Researcher: The target is UPF0235 protein BHV28_11130 from Tokpelaia.

Target sequence: MFYREEKDGLTLFVRLTPKAAKDTIVGVEETGDGKSHLSVRIRAVPEDGKANKALIKFLAKEMKIPASAFQLAAGATARLKQLHISGHAGEIAQRFADKLK

Starting minibinder: ENKIRAIRFTYTFKGKEYTVNINADGKDSFTVLAARDNDFALAMYKKGKKPKADYDSEEIKEVLEAIKPIVEKLIKIMELFQ

Structure prediction before any mutation:
């Protein structure tokens, strides 16, 4: 599963592709480590945290979740990232599921 | 275990409250996210390098600058517990 429910929110496993033609959620992909990630393409360049910031803004907008609920928990300089989203984990997970229909 | 991987606090600046999150990413790298609603800034700290930051507004840039001494002290503490 591309996420893990936590007591205080949801951990999201993301594969980020920067410098893309447009911001988009591609789908769920299995990576080389055998784990599932949400594949996201972002127009922003990877330098100086720009892609990380743009990723959070994009997901916050798409899921209608305040950006202030997000943390970059791991992978600041890697394409495989973990985001923590504070809130009701089941509701957050449902928003991602609805978007992936 | 006694590792400190994340610190979260609030900071009031000009009558507005911002949430600040500091996350460790390995031994010597840290991310700082300061946010209020959908206005946010992200700074990336790495040992021996000037932090790199991107921000949505001049106001949250000021917040990031105002919290910098606090953030730097907290990062030094977090480094001891990695």
């Amino acid at each position: 599963m591309f996420y893990r429910e936590e007591k205080d929110g949801l951990t999201l496993f993301v594969r980020l592709t920067p410098k893309a033609a447009k911001d988009t959620i591609v789908g769920v992909e299995e990576t080389g480590d055998g784990k599932s990630h949400l594949s996201v393409r972002i127009r922003a360049v990877p330098e100086d945290g720009k892609a990380n910031k743009a990723l959070i803004k994009f997901l916050a907008k798409e899921m209608k979740i305040p950006a202030s609920a997000f943390q970059l928990a791991a992978g600041a300089t890697a394409r495989l990232k973990q985001l923590h989203i504070s809130g009701h984990a089941g509701e957050i997970a449902q928003r991602f599921a609805d978007k992936l229909k | 275990e006694n590792k400190i991987r994340a610190i979260r606090f609030t900071y009031t600046f000009k009558g507005k409250e911002y949430t600040v999150n500091i996350n460790a990413d390995g031994k010597d790298s840290f991310t700082v996210l300061a946010a209020r609603d959908n206005d946010f800034a992200l700074a990336m700290y790495k040992k021996g390098k000037k932090p790199k930051a991107d921000y949505d507004s001049e106001e949250i840039k000021e917040v990031l600058e105002a919290i910098k001494p606090i953030v730097e002290k907290l990062i030094k503490i977090m480094e001891l517990f990695q």

Modeller: Every structure and binding outcome here is predicted, not measured.

Researcher: Binder N23, in strand 2, rests against target L72 and A73. What does N23F do?

Modeller: The variant is predicted to bind more weakly, with no reliable placement on the target. A phenyl ring may be too bulky here. The starting design remains the baseline.

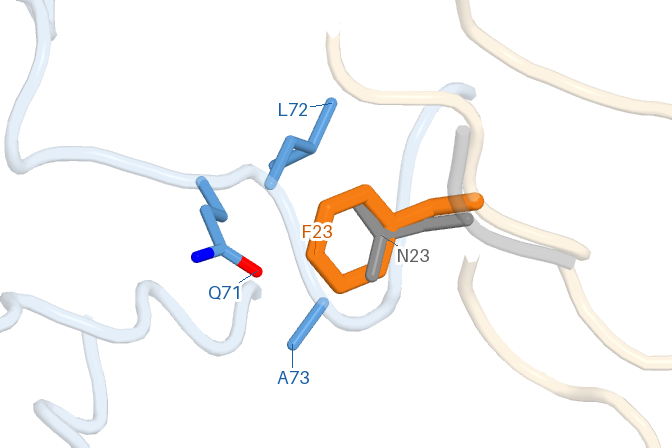
N23F beside target Q71, L72 and A73, with the old side chain gray, the new one orange and target residues blue. In every panel, a dashed line is a polar contact in that particular model; a bond that most other predictions lack is treated as absent in the text.

Researcher: In strand 3, L33 only grazes target I56, A67 and F70. What about L33M?

Modeller: Predicted binding is tighter, making this the baseline. M33 settles against target I56 and F70, and binder D37 gains a backbone hydrogen bond to target S68. Methionine's longer, flexible chain probably reaches this hydrophobic patch better.

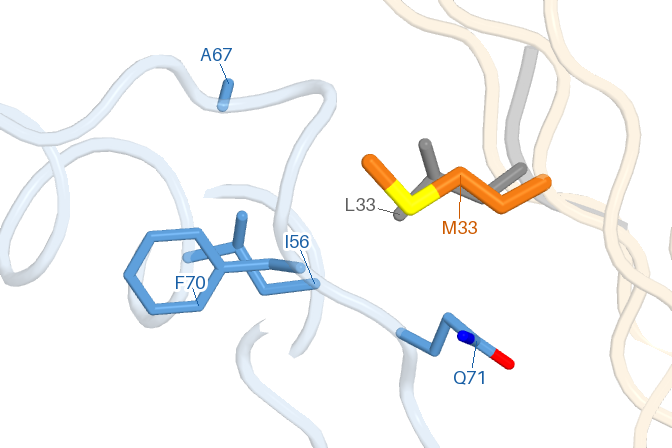
L33M with target I56, A67, F70 and Q71.

Researcher: Loop residue N38 hydrogen-bonds to the target's A67 backbone, while F40, in strand 4, lies against target K53, I56, K57 and A67. And N38E/F40W?

Modeller: It is predicted to bind much more weakly and is dropped. No dependable pose emerges. Both side chains grow, so either might crowd the site.

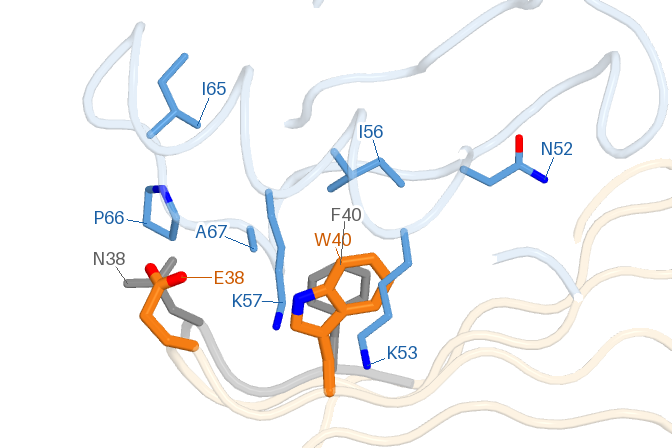
N38E/F40W near target K53, I56, K57 and A67.

Researcher: M44, also in strand 4, touches target D48, G49 and A76. How does M44K fare?

Modeller: Predicted binding is about the same, so methionine stays. K44 forms a salt bridge with target D48, but the old packing goes, as does binder T31's hydrogen bond to target L72. Gains and losses may cancel.

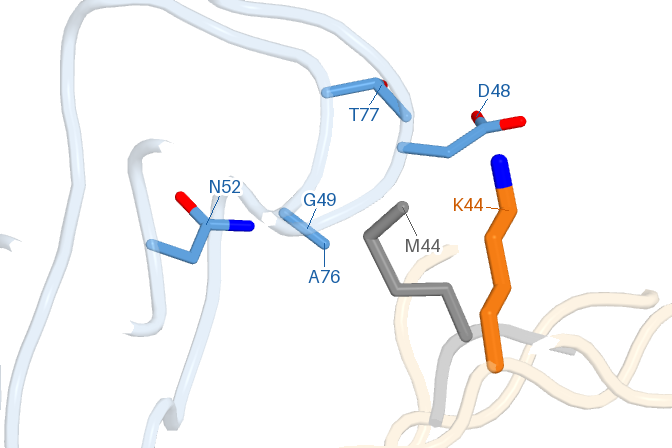
M44K with target D48, G49 and A76.

Researcher: In strand 3, A35 sits against target S68, which R36 just brushes. What happens with A35D/R36V?

Modeller: Much weaker binding is predicted, without a credible pose, and the baseline stands. A charged aspartate may fit poorly in alanine's place, though R36V could also contribute.

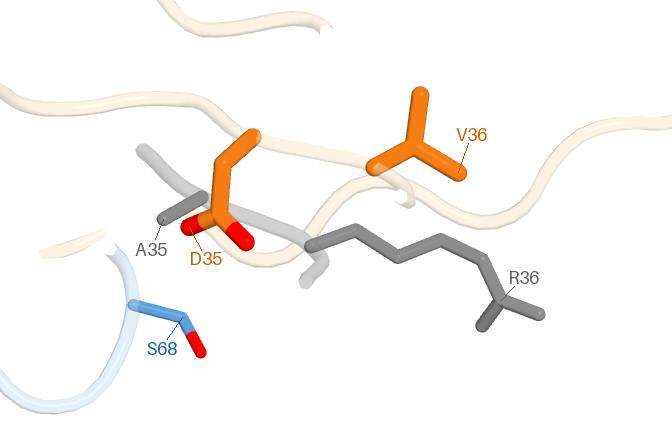
A35D/R36V beside target S68.

Researcher: A24, in strand 2, hardly reaches target A73. What about A24L?

Modeller: This one is predicted to bind more tightly and is kept. L24 is just as peripheral, but binder R8 and N21 gain hydrogen bonds to target S86 and Q71, respectively. The effect may be indirect, since leucine suits a strand better than alanine.

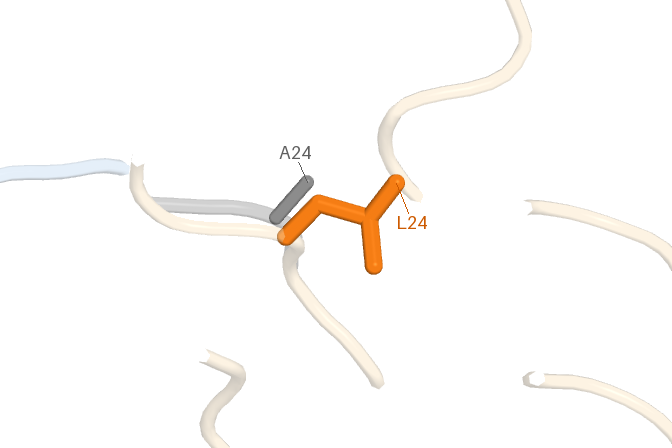
A24L, with no target residue close enough to draw.

Researcher: T31, in strand 3, now skims target L72 and A76. N38 bonds to the target's A67 backbone, and binder K68, in the helix, has no lasting contact. What of T31V/N38D/K68E?

Modeller: The prediction is tighter binding, and all three carry forward. V31 packs against target L72, D38 keeps the backbone bond, and E68 remains out of contact. Replacing threonine's hydroxyl with a methyl plausibly suits that leucine, and added negative charge may suit the lysine-rich target, but no mutation can be credited separately.

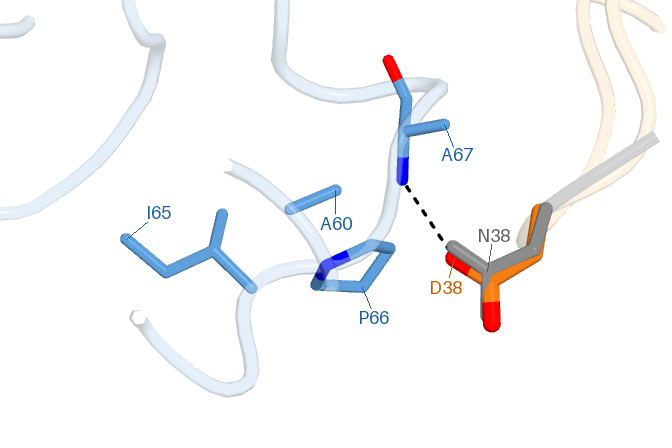
The N38D mutation with target A60, I65, P66 and A67.

Researcher: V31 meets target L72, F40 covers the patch around target I56, and loop residue Y55 grazes target K53. And V31F/F40W/Y55E?

Modeller: Predicted binding is far weaker, with no trustworthy pose, so none is kept. Larger rings at two packed positions may overfill the interface, although Y55E's part is unknown.

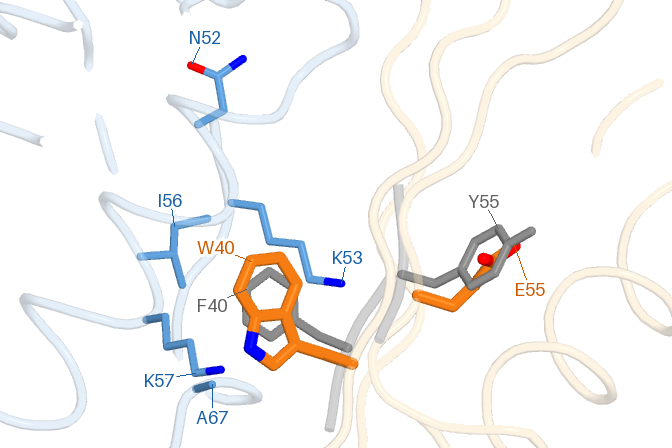
The F40W and Y55E mutations near target K53, I56, K57 and A67.

Researcher: D38 holds the target's A67 backbone, F40 fills its patch, and L42, in strand 4, contacts target N52, K53 and I56. How about D38I/F40Y/L42Y?

Modeller: It is predicted to bind far more weakly and is discarded. Its placement is uncertain. Isoleucine's side chain cannot hydrogen-bond, and both tyrosines add bulk and a hydroxyl, so several causes are possible.

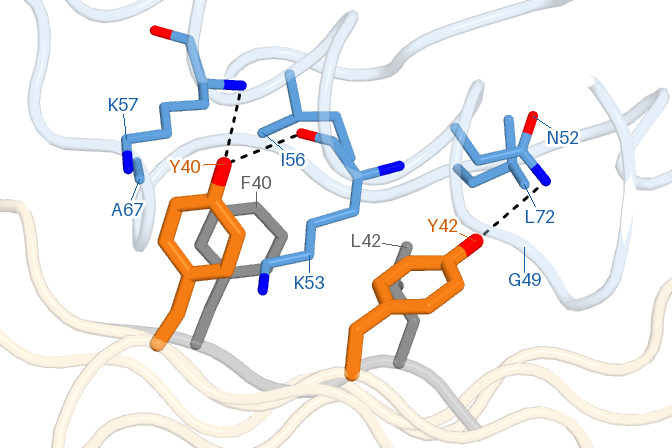
The F40Y and L42Y mutations near target N52, K53, I56 and A67.

Researcher: What does F40H do alone, where phenylalanine touches target K53, I56, K57 and A67?

Modeller: The model predicts much weaker binding, so phenylalanine stays. H40 touches the same residues and even hydrogen-bonds to the target's K53 backbone. A smaller, polar ring probably covers target I56 and the lysines' hydrocarbon stems less well.

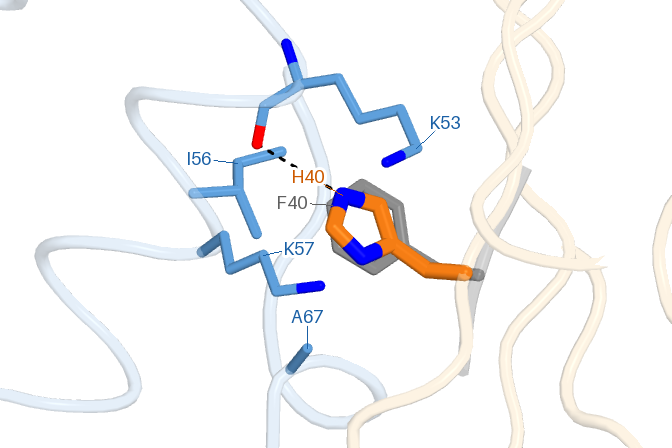
F40H with target K53, I56, K57 and A67.

Researcher: And F40W by itself, at that same patch?

Modeller: It too is predicted to bind much more weakly, yields no convincing pose and is dropped. Tryptophan is probably too large, which could suffice to explain both earlier variants containing it.

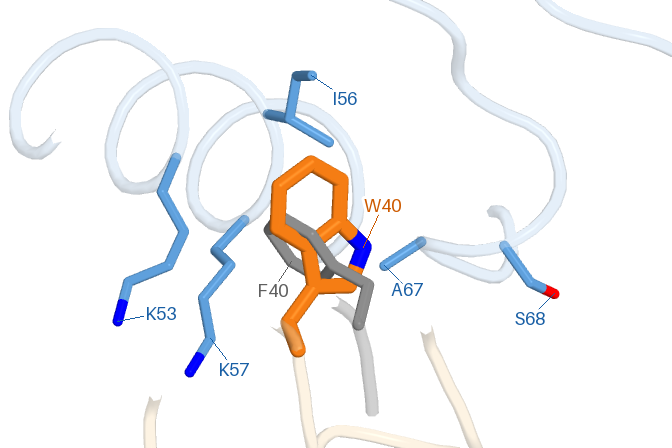
F40W with target K53, I56, K57, A67 and S68.

Researcher: In strand 2, T19 has no steady contact and L24 brushes target A73. What about T19I/L24R?

Modeller: The pair is predicted to bind more tightly and becomes the baseline. I19 grazes target S68, R24 remains peripheral, and binder N23 gains packing on target L72, while binder N21 loses its hydrogen bond to target Q71. These small shifts don't clearly explain the gain.

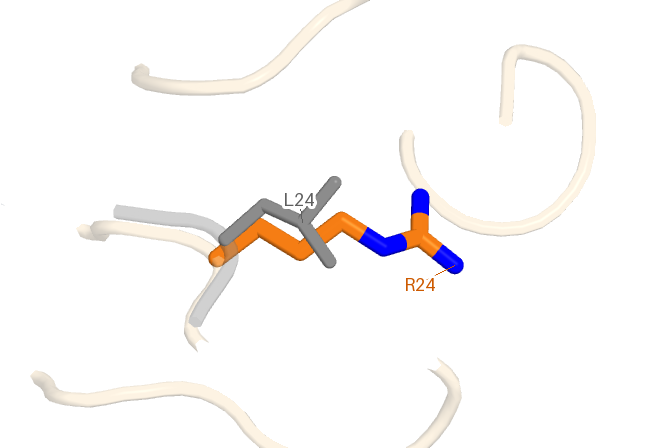
The L24R mutation, with no target residue near enough to show.

Researcher: L42 lies against target N52, K53 and I56, and Y55 skims target K53. How does L42I/Y55K do?

Modeller: Predicted binding weakens sharply, and the baseline holds. I42 no longer reaches target I56, K55 has no stable contact, and binder K52 loses its salt bridge to target E47. Isoleucine's branching may fit poorly, or the added lysine may be repelled by the target's lysines.

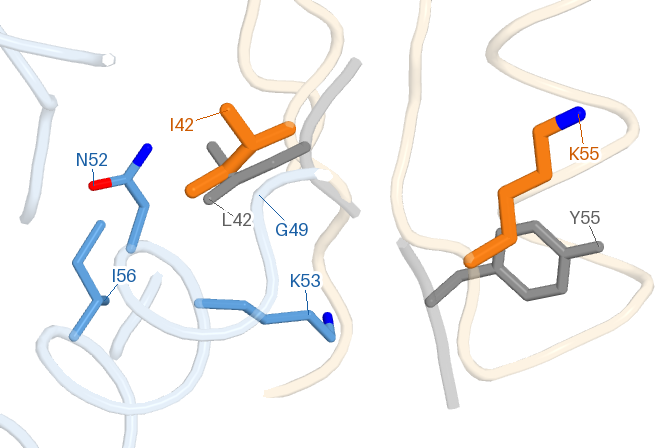
L42I/Y55K with target G49, N52, K53 and I56.

Researcher: F40's partners include target K53 and K57, alongside I56 and A67. What happens with F40D?

Modeller: It is predicted to bind far more weakly, with no reliable pose, and is not kept. Despite the nearby lysines, this site seems to need a nonpolar ring of phenylalanine's size rather than an opposite charge.

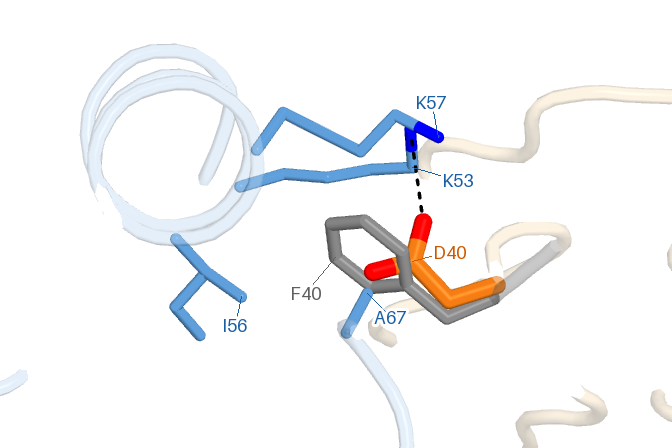
F40D with target K53, I56, K57 and A67.

Researcher: M33 contacts target I56 and F70, and A35 contacts target S68. And M33L/A35Q?

Modeller: Much weaker binding is expected, and the pose is unresolved, so both are dropped. Leucine undoes an earlier gain, but the starting design had leucine and still docked, which suggests glutamine may crowd target S68.

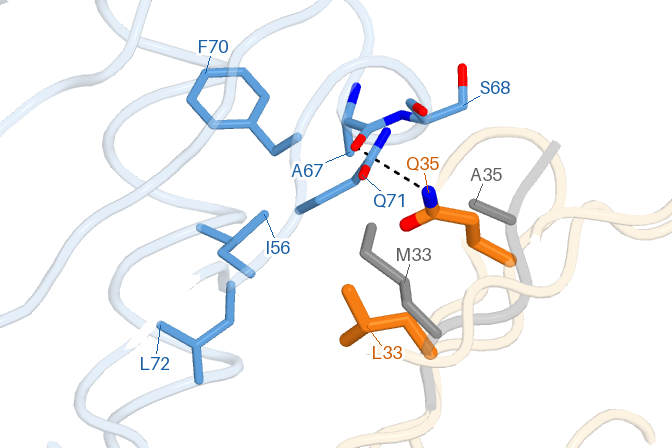
M33L/A35Q near target I56, S68 and F70.

Researcher: R36 makes only glancing contact with target S68. What about R36K?

Modeller: Predicted binding is essentially unchanged, and arginine stays. K36 makes the same faint contact, so keeping the charge at this marginal position probably disturbs little.

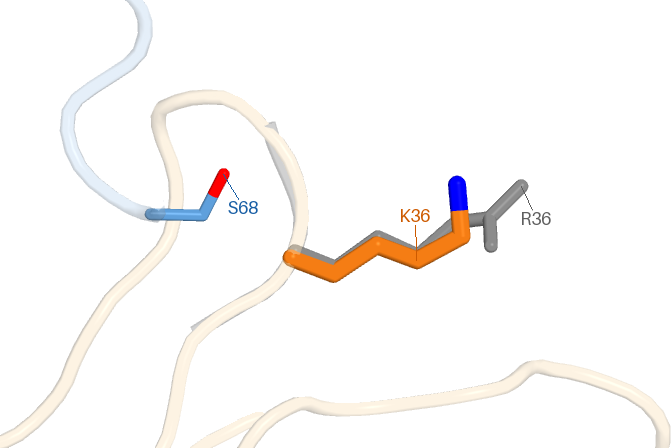
R36K beside target S68.

Researcher: D25, in strand 2, lies along target A74, G75 and A76, hydrogen-bonding to the backbone of the last two. L42 meets target N52, K53 and I56. What does D25N/L42F do?

Modeller: The variant is predicted to bind much more weakly and is set aside. N25 keeps the hydrogen bonds but packs only on target A76. F42 shifts to target G49, N52 and L72, while binder M33 loses target F70. The ring may disrupt the hydrophobic packing, or aspartate's charge may matter.

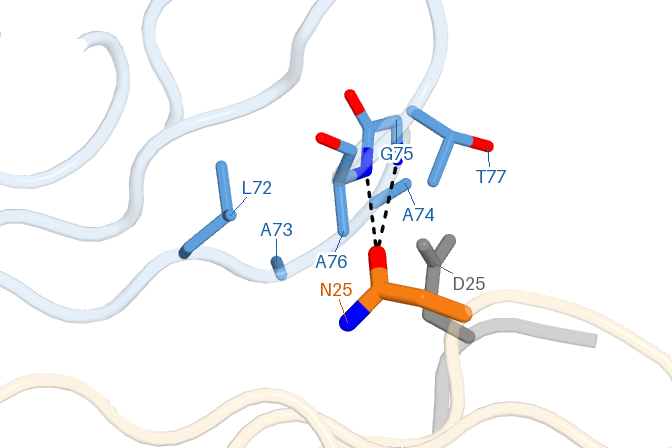
The D25N mutation with target A74, G75 and A76.

Researcher: Which design comes out best overall?

Modeller: The one carrying T19I/A24R/T31V/L33M/N38D/K68E. It is predicted to bind much more tightly than the start, with a confidently modelled interface.

Final sequence: ENKIRAIRFTYTFKGKEYIVNINRDGKDSFVVMAARDDDFALAMYKKGKKPKADYDSEEIKEVLEAIEPIVEKLIKIMELFQ

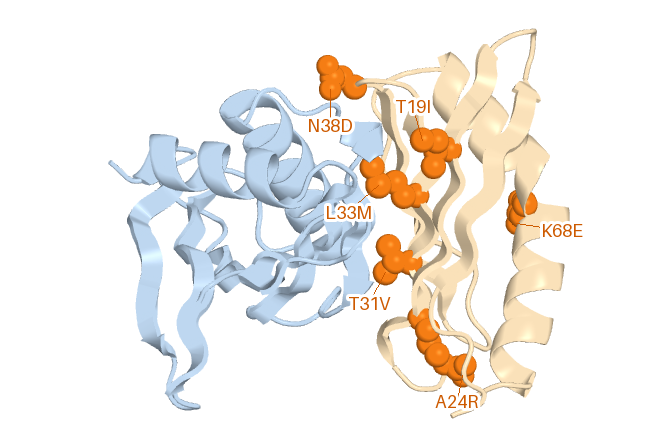
The final complex, with the target pale blue, the binder pale orange and side chains that differ from the start as orange spheres.

Researcher: What does this target want from a binder?

Modeller: The predictions favor closely fitted nonpolar side chains at the center: binder F40, M33 and L42 around target I56, and V31 against target L72. Phenylalanine at 40 has the clearest support, since larger, polar and charged replacements all weaken predicted binding. Methionine is favored over leucine at 33. The preferences for V31, L42 and a small residue at 35 are less certain, coming from combined mutations.

Around that center, the models favor small polar residues: binder N23 at target Q71, D25 at the target's G75 and A76 backbone, and D37 and D38 at its A67 and S68. Binder D54 and D56 pair with target lysines, while binder positions 24, 36 and 44 tolerate some change. The predictions argue against a bulky ring at 23, probably against extra bulk at 35 or 42, and against trading nonpolar coverage at 40 for a hydrogen bond or a charge.